Engineer: The target is a MarR family winged helix-turn-helix transcriptional regulator from Lactobacillaceae.

Target sequence: MYKGFSKRTKRLEQLINKKVSQVFEQNGVATISYSSFSVLEYLKVHQGSDVFQKDIEHALSVNRATASKMIKLLTQKGYIRQQPYAQDARYKLLFLTDEGQQLYEEDIRAALELDRFFNDVLSEEDFLAFDQIYEKLSEKLSE

Starting minibinder: QSEALELFRLAARTGLHSPFLLPIYEKFSPEAIEEAFEAFVAEVERSGSLSPEDEEELRRMAHYVEVLSKFREQ

In silico complex, binder last:
């Protein structure tokens, strides 16, 4: 009995999310959302550059309110810190703390374990076919 | 090596880093990987002006390669 494309993709997303949670929990890193992890990754990748909230908004395609909430949460948890920008104190520079750096490194190990899992299950041909499907649907759904 | 370079090209074209970059560390020496990545970066830079999106993609790939190098040594 076929349940339709959208219902099957929703079920697959649920199964993937369950696997992601299991892998992160086994590695002791289930303390923040994936979107919050993306903020830590951005800061890590751009070490040596000035990073402001607007850079997070752009890189993650999130609005100002969402970025502000993510930054506030990560600051409250001690994973990032904010510093007034010397040239204009209305803007704040964002930095990883040592704890944020450690959390990111633990999260990356879990992410790599997840990557290895999917590489063991799917072939290169499977990934290329998925990319074609993804690109076609993404284009049409973004019109 | 030319095989490693092709895997970097596939990773960049698809945006799928793990399927194409994880196998590099099983197939090639660290020296061959570094040489292939340097060749890939030079190829991208020669193709014209780098857009901000191109620069971001290269930065993310470089980071992923660095992370994989760390885990190979462990």
């Amino acid at each position: 009995m076929y349940k339709g494309f959208s219902k099957r993709t929703k079920r697959l997303e649920q199964l993937i999310n369950k696997k992601v949670s299991q892998v992160f929990e086994q590695n002791g890193v289930a303390t923040i959302s994936y979107s919050s992890f993306s903020v830590l990754e951005y800061l890590k990748v751009h070490q040596g550059s000035d990073v402001f909230q607007k850079d997070i908004e752009h890189a993650l395609s999130v609005n100002r309110a969402t970025a502000s909430k993510m930054i506030k949460l990560l600051t409250q948890k001690g994973y990032i810190r904010q510093q007034p920008y010397a040239q204009d104190a209305r803007y704040k520079l964002l930095f990883l703390t040592d704890e944020g750096q450690q959390l990111y490194e633990e999260d990356i190990r879990a992410a790599l374990e997840l990557d290895r899992f999917f590489n063991d299950v799917l072939s290169e041909e499977d990934f290329l076919a998925f990319d074609q499907i993804y690109e076609k649907l993404s284009e049409k759904l973004s019109e | 090596q030319s095989e490693a370079l092709e895997l970097f090209r596939l990773a960049a074209r698809t945006g799928l880093h793990s399927p194409f970059l994880l196998p590099i560390y099983e197939k090639f020496s660290p020296e061959a990987i570094e040489e292939a990545f340097e060749a890939f970066v030079a190829e991208v830079e020669r193709s014209g002006s780098l857009s901000p999106e191109d620069e971001e993609e290269l930065r993310r790939m470089a980071h992923y390669v660095e992370v994989l190098s760390k885990f190979r040594e462990q």

Analyst: Every structure and outcome here is computed, and none is measured.

Engineer: The first design is S18R/V67A/F71V. Binder Ser18 meets target Asp115 and Asn119, while binder Val67 and Phe71 cover target Ile108 and Leu112, with Phe71 also reaching Arg109. Does this make a better binder?

Analyst: No, a worse one is predicted, with no reliable placement on the target. Shrinking two hydrophobic side chains may uncover that patch, and arginine may crowd position 18, but the effects cannot be separated.

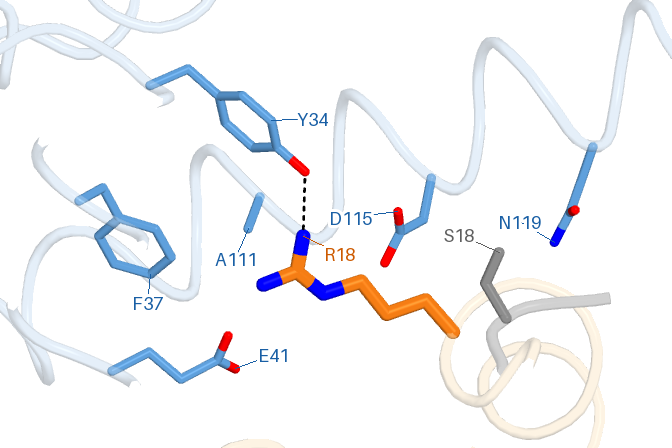
S18R near target Asp115 and Asn119, with the old side chain gray, the new one orange and target residues blue. In every panel, a dashed line is a polar contact in that particular model; the discussion ignores those that don't recur across predictions.

Engineer: Again from the start, say whether S18H/L22I/L68I raises binding. Besides Ser18, this replaces Leu22, which rests on target Asp115 and Arg116, and Leu68, which grazes target Leu112.

Analyst: It doesn't; predicted binding falls, and the pose is uncertain. Position 18 again gains bulk, and isoleucine, which branches close to the backbone, may fit less well than leucine.

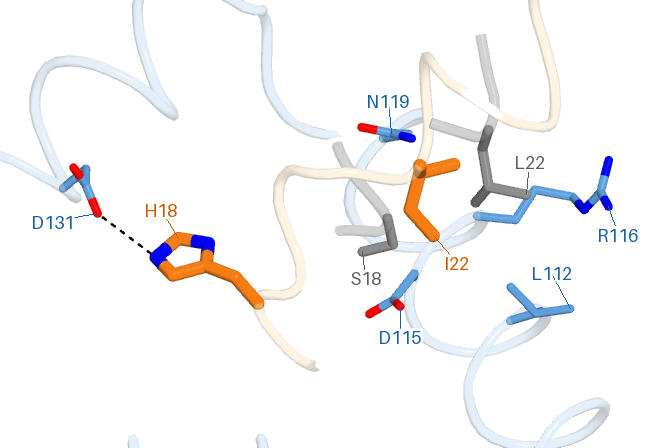
S18H and L22I near target Asp115, Arg116 and Asn119.

Engineer: Any penalty from R13K/Y25Q? Arg13 only brushes target Leu128 and Asp131, and Tyr25 has no consistent partner on the target.

Analyst: Yes, a predicted penalty, with no dependable pose. Such sparse contacts don't explain it. The starting design stays.

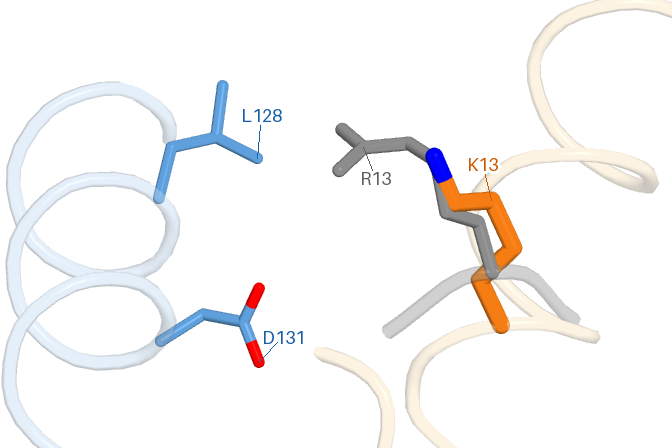
R13K, overlaid on the earlier design's pose, near target Leu128 and Asp131.

Engineer: Which way does E6R/P23R/D54E shift affinity? Glu6 and Asp54 hold no lasting target contact, and Pro23 skims target Asn119.

Analyst: Upward in the prediction, making this the best design so far. Arg6 forms a salt bridge with target Glu124. Arg23 lies along target Asn119 and hydrogen-bonds to the Leu122 backbone, while binder Glu54 stays unengaged. The arginines plausibly outweigh two losses: Ser18's backbone bond to target Asn119 and Phe20's packing against target Leu128.

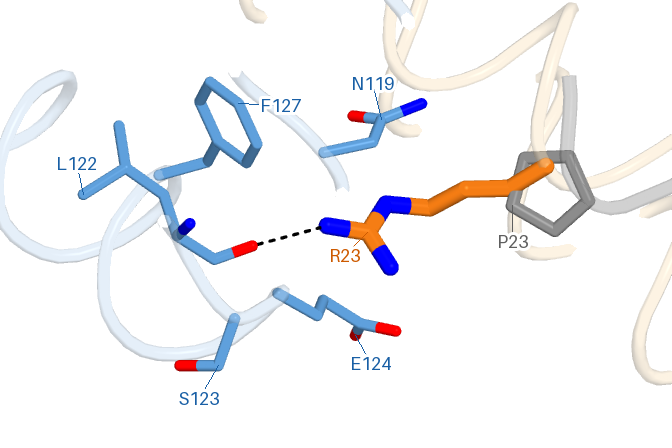
P23R near target Asn119, Leu122 and Glu124.

Engineer: Building on that, what would you expect from L10K/E26A/R59E? Leu10 grazes target Glu124 and Leu128, Glu26 pairs with target Arg116, and Arg59 lies against target Val45 and His46.

Analyst: Probably much weaker binding, and the complex cannot be modelled with confidence. Removing a salt-bridging group, reversing a charge and making a hydrophobic position charged could each contribute.

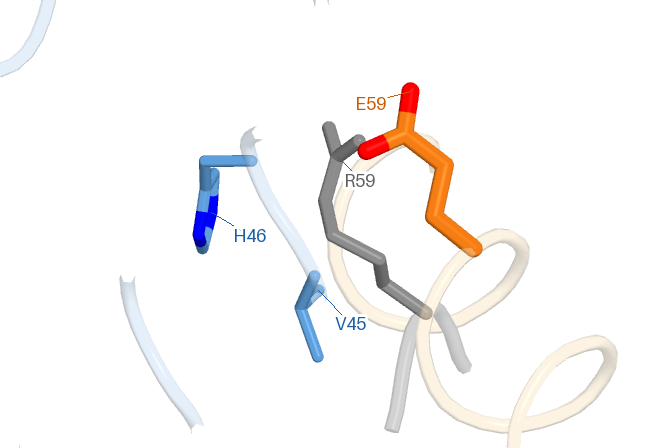
R59E near target Val45 and His46.

Engineer: Up, down or flat for P19T/Y25Q? Pro19 sits against target Phe127 with a backbone hydrogen bond to Asn119, and Tyr25 is still unengaged.

Analyst: Up, as computed, and both changes carry forward. Thr19 keeps both contacts, and Gln25 just reaches target Arg116. Binder Leu10 now meets target Glu124 and binder Tyr64 meets target Ile108, though Ser18 stops packing against target Asp115. The binder may seat slightly differently. Y25Q also appeared in a losing design, so its effect may depend on its companions.

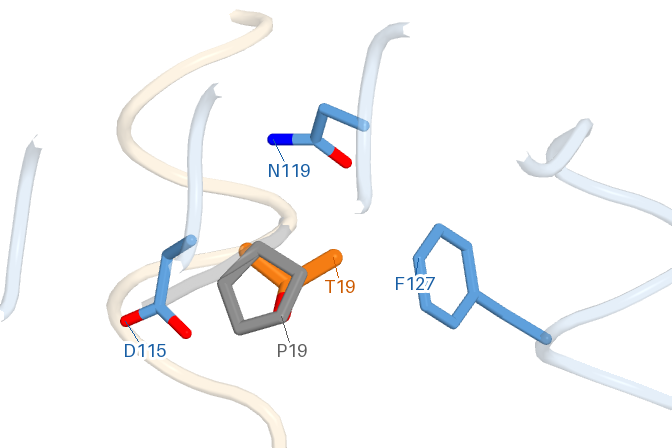
P19T near target Asp115, Asn119 and Phe127.

Engineer: Does S18G/F71L improve the binder? Ser18 now hydrogen-bonds to target Asp115, and Phe71 covers target Ile108, Arg109 and Leu112.

Analyst: Yes, it is predicted to, and this becomes the best design so far. Gly18 lightly contacts target Leu112, Asp115 and Asn119, and Leu71 brushes target Arg109 and Leu112. Binder Arg23 loses a hydrogen bond to target Asn119, and binder Lys70 a salt bridge to target Glu105. Thinner contacts don't explain a gain, though smaller side chains might ease crowding.

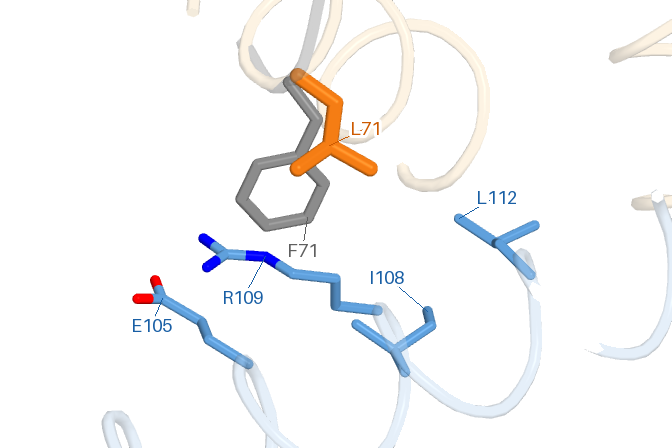
F71L near target Ile108, Arg109 and Leu112.

Engineer: Say whether L21A/R46A raises binding. Neither binder Leu21 nor binder Arg46 consistently touches the target.

Analyst: It doesn't; it lowers predicted binding. The alanines are equally unengaged. Binder Leu22 and Tyr64 gain packing against target Leu112, and Arg23 regains its bond to target Asn119, so the contacts don't account for the drop. The replaced residues may support the binder's own fold.

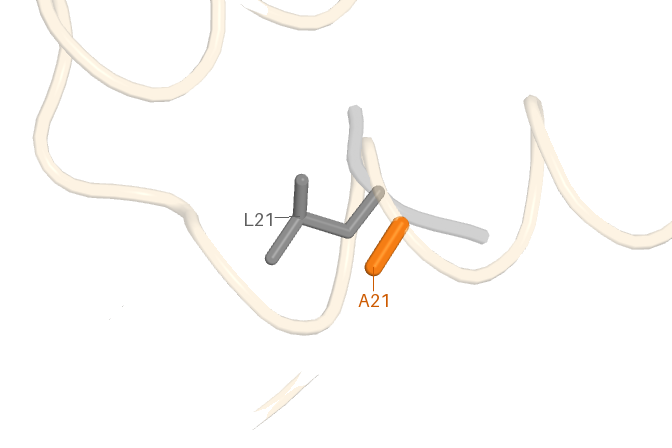
L21A, with no target residue close enough to be drawn.

Engineer: Is there a cost to R13E/T19L/Q25L? Arg13 brushes target Leu128 and Asp131, Thr19 holds target Asn119 and Phe127, and Gln25 grazes target Arg116.

Analyst: Yes, a large predicted cost. Leu19 keeps threonine's contacts and adds target Asp115, Leu25 loses touch with the target, and Glu13 just reaches target Asp131. An acid beside an acid, and a greasy side chain against Asp115, may both be unfavorable.

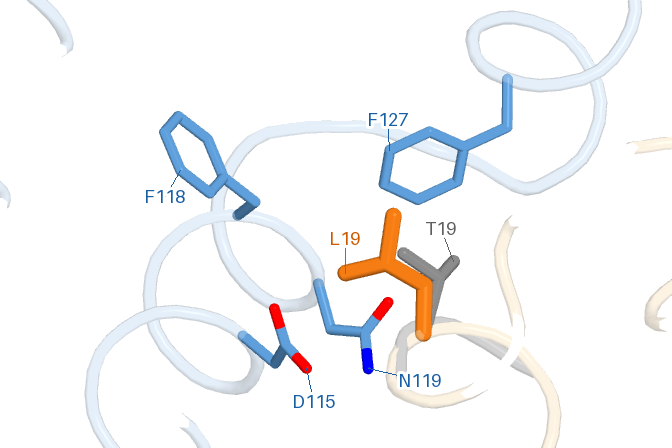
T19L near target Asp115, Asn119 and Phe127.

Engineer: In which direction does R13K/E26D move affinity? Arg13 is still near target Leu128 and Asp131, while Glu26 has no regular partner in the best design so far.

Analyst: Downward; affinity likely drops. Yet Lys13 forms a salt bridge with target Asp131, Asp26 forms one with target Arg116, and Leu22 gains target Leu112. These contacts don't explain the result. Both designs containing R13K lose, which casts suspicion on lysine without isolating it.

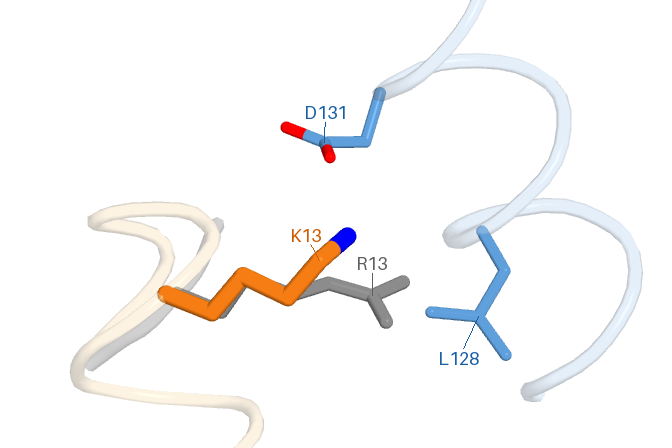
R13K near target Leu128 and Asp131.

Engineer: What should L22T/Q25I/R59L do to binding? Leu22 rests on target Asp115 and Arg116, Gln25 skims that same arginine, and Arg59 lies across target Val45 and His46.

Analyst: Probably weaken it greatly. Thr22 only grazes target Leu112, Asp115 and Asn119, Ile25 is out of steady contact, and Leu59 scarcely reaches target Val45 and His46. Arg23 regains its bond to target Asn119, but the shorter side chains seem to loosen packing in two separate places.

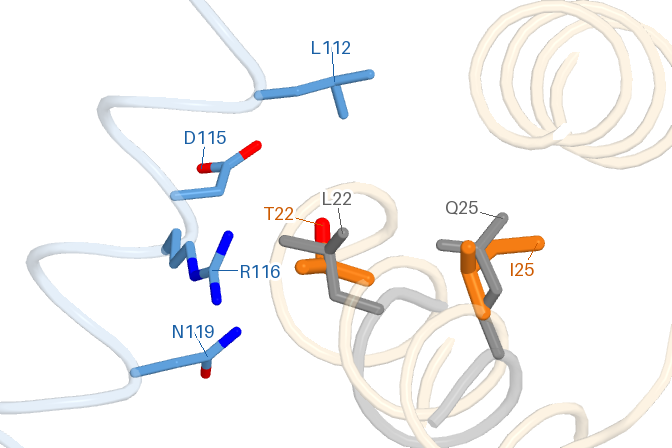
L22T and Q25I near target Leu112, Asp115 and Arg116.

Engineer: Up, down or flat with F20Y/L68Q? Phe20 lightly contacts target Glu124, Phe127 and Leu128, and Leu68 now sits against target Leu112.

Analyst: Sharply down in the prediction, with no trustworthy pose. Both changes put polar groups beside hydrophobic target residues, where they may shed water without finding a hydrogen-bond partner.

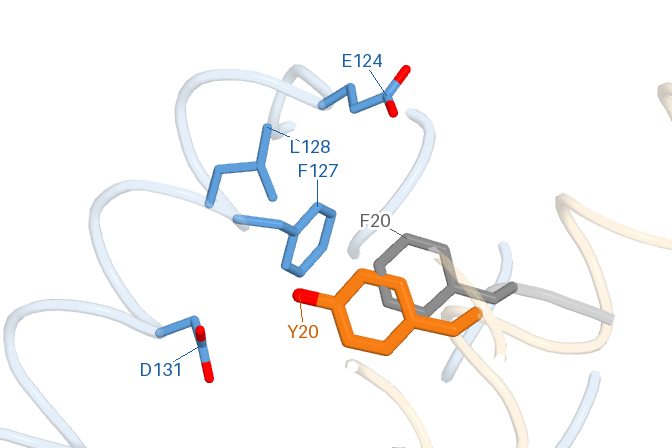
F20Y near target Glu124, Phe127 and Leu128.

Engineer: Does E26D/E53R/R60V give a better binder? Glu26 and Glu53 lack regular target partners, and Arg60 brushes target Glu41 and Val45.

Analyst: Yes, by prediction, and all three join the best design so far. Asp26 pairs with target Arg116, Val60 grazes target Val45, and Arg53 stays unengaged. Arg23 again bonds to target Asn119. The salt bridge may help, but it also formed in the losing R13K/E26D design, so it cannot take the credit alone.

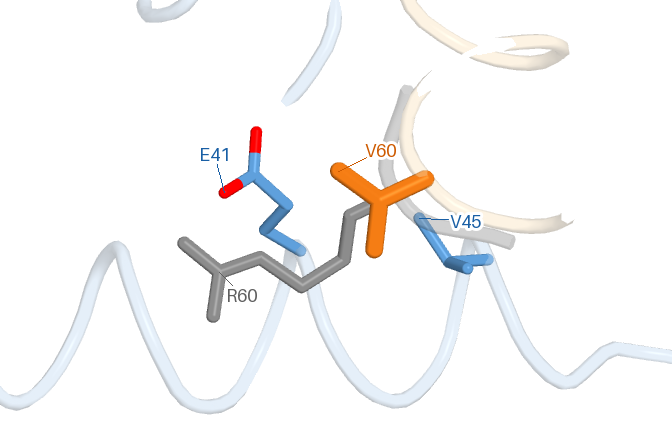
R60V near target Glu41 and Val45.

Engineer: Say whether L22N/Q25R raises binding from there. Leu22 still rests on target Asp115 and Arg116, while Gln25 now has no steady partner.

Analyst: It doesn't; modelled binding falls steeply. Asn22 trades that packing for a hydrogen bond to the target's Leu112 backbone, and Arg25 brings positive charge close to target Arg116. Other contacts shift both ways, including the loss of Arg23's bond to target Asn119. Lost packing and charge repulsion are plausible causes.

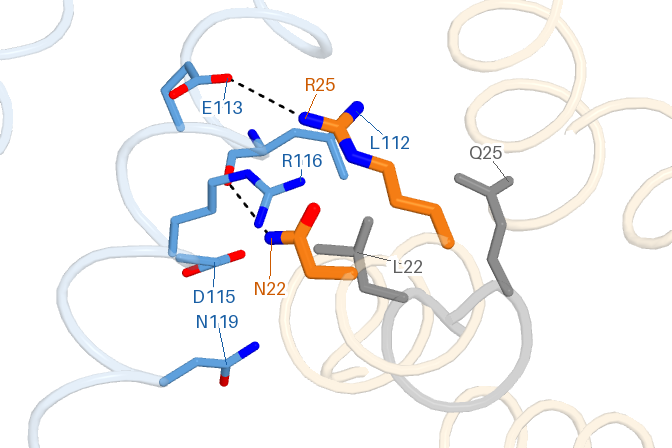
L22N and Q25R near target Leu112, Asp115 and Arg116.

Engineer: Any penalty from T19F/R23A/Q74S? Thr19 meets target Asn119 and Phe127, Arg23 hydrogen-bonds to target Asn119 and Leu122, and Gln74 to target Arg109.

Analyst: Yes, a heavy one is predicted. Phe19 keeps the packing but loses the backbone bond, Ala23 merely grazes target Asn119, and Ser74 loses its partner. Binder Arg13 gains a salt bridge with target Asp131, which apparently cannot make up for the missing hydrogen bonds.

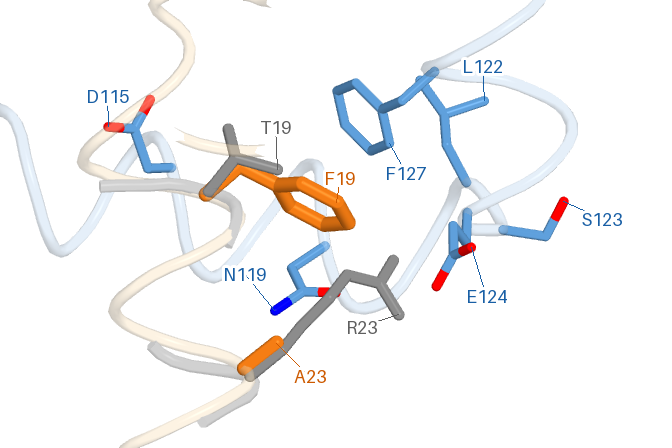
T19F and R23A near target Asn119, Leu122 and Phe127.

Engineer: Which way does R6I/E56R/R59S shift affinity? Arg6 pairs with target Glu124, Glu56 hydrogen-bonds to target His46, and Arg59 covers target Val45 and His46.

Analyst: Far downward in the prediction, and the binder has no convincing placement. Isoleucine cannot form the salt bridge, arginine replaces a hydrogen-bond acceptor, and serine is probably too short to cover that patch.

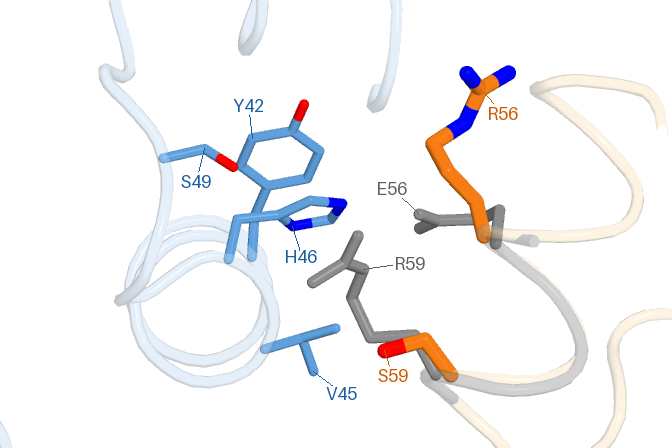
E56R and R59S near target Val45 and His46.

Engineer: What do you expect of G18S/T19L/D26E? Gly18 lies lightly by target Leu112, Asp115 and Asn119, Thr19 holds target Asn119 and Phe127, and Asp26 pairs with target Arg116.

Analyst: Probably much weaker binding. Ser18 hydrogen-bonds to target Asp115, and Leu19 presses on Asp115 and Phe127 while keeping the backbone bond. Glu26 loses the salt bridge and approaches the like-charged target Asp120. That repulsion may matter, as may size at position 19, where every design with leucine or phenylalanine fares badly.

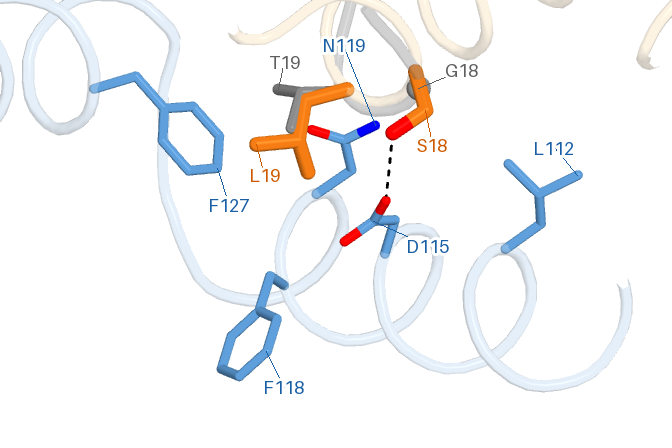
G18S and T19L near target Asp115, Asn119 and Phe127.

Engineer: Up, down or flat for L7Q/Y64F/Q74H? Leu7 grazes target Glu124, Tyr64 hydrogen-bonds to target Glu41 and lies against Ile108 and Leu112, and Gln74 bonds to target Arg109.

Analyst: Well down, as computed, with an unresolved pose. Phenylalanine lacks the hydroxyl that can bond to target Glu41, a plausible cost, though either other change could contribute.

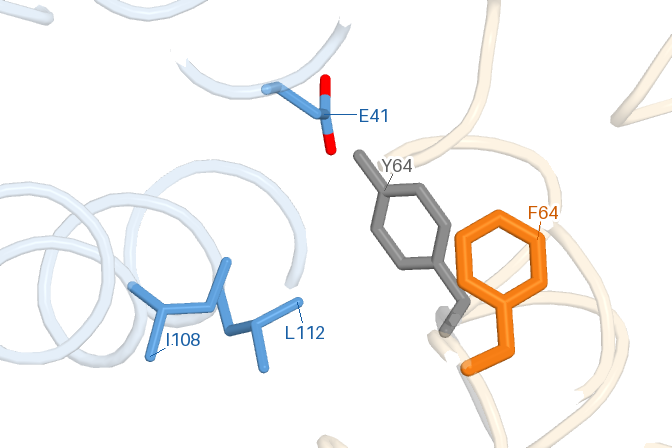
Y64F near target Glu41, Ile108 and Leu112.

Engineer: Does T14R/L16T make a better binder? Thr14 sits against target Asp131, and Leu16, in a loop, against target Phe127.

Analyst: No, a far worse one is predicted, again without a reliable pose. Arginine may be too large here despite the neighboring acid, and threonine offers the aromatic ring less hydrophobic surface.

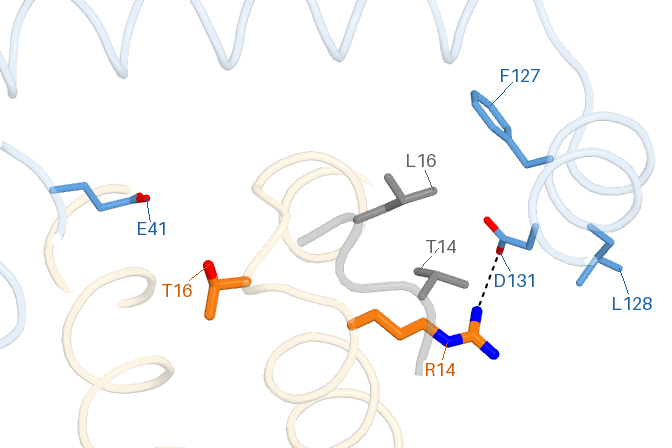
T14R and L16T near target Phe127 and Asp131.

Engineer: Which design is best overall?

Analyst: The one that adds E26D/E53R/R60V to E6R/P23R/D54E, P19T/Y25Q and S18G/F71L. It is predicted to bind far better than the start, with a confidently modelled interface.

Its sequence: QSEALRLFRLAARTGLHGTFLLRIQDKFSPEAIEEAFEAFVAEVERSGSLSPREEEELRVMAHYVEVLSKLREQ

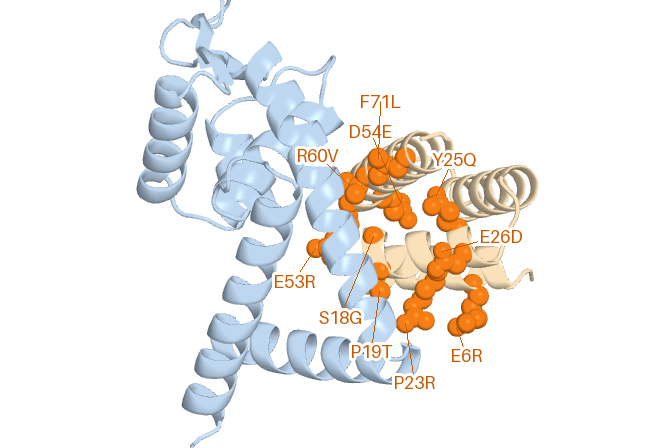
The final complex, with the target pale blue, the binder pale orange and side chains that differ from the start as orange spheres.

Engineer: What does this target want from a binder?

Analyst: Changes always come in groups, so each preference is an inference. On the binder's fourth helix, the predictions favor hydrophobic Tyr64, Val67, Leu68 and Leu71 over target Ile108, Arg109 and Leu112, with the tyrosine hydroxyl bonding to target Glu41. Binder Glu56, a long Arg59 and His63 hold the target's Val45, His46 and Tyr104 region.

On the first two helices and their connecting loop, they favor small residues at 18 and 19, Leu16 against target Phe127, Thr14 against target Asp131, and Leu22 across target Asp115 and Arg116. The favored polar pairings are binder Arg6 with target Glu124, binder Asp26 with target Arg116, and binder Arg23 with target Asn119 and the Leu122 backbone.

The predictions argue against bulk at 14, 18 and 19, shorter side chains at 22 and 59, polar replacements at 16, 20 and 68, and like charges beside target Arg116, Asp120 or Asp131. An added salt bridge does not by itself ensure better predicted binding.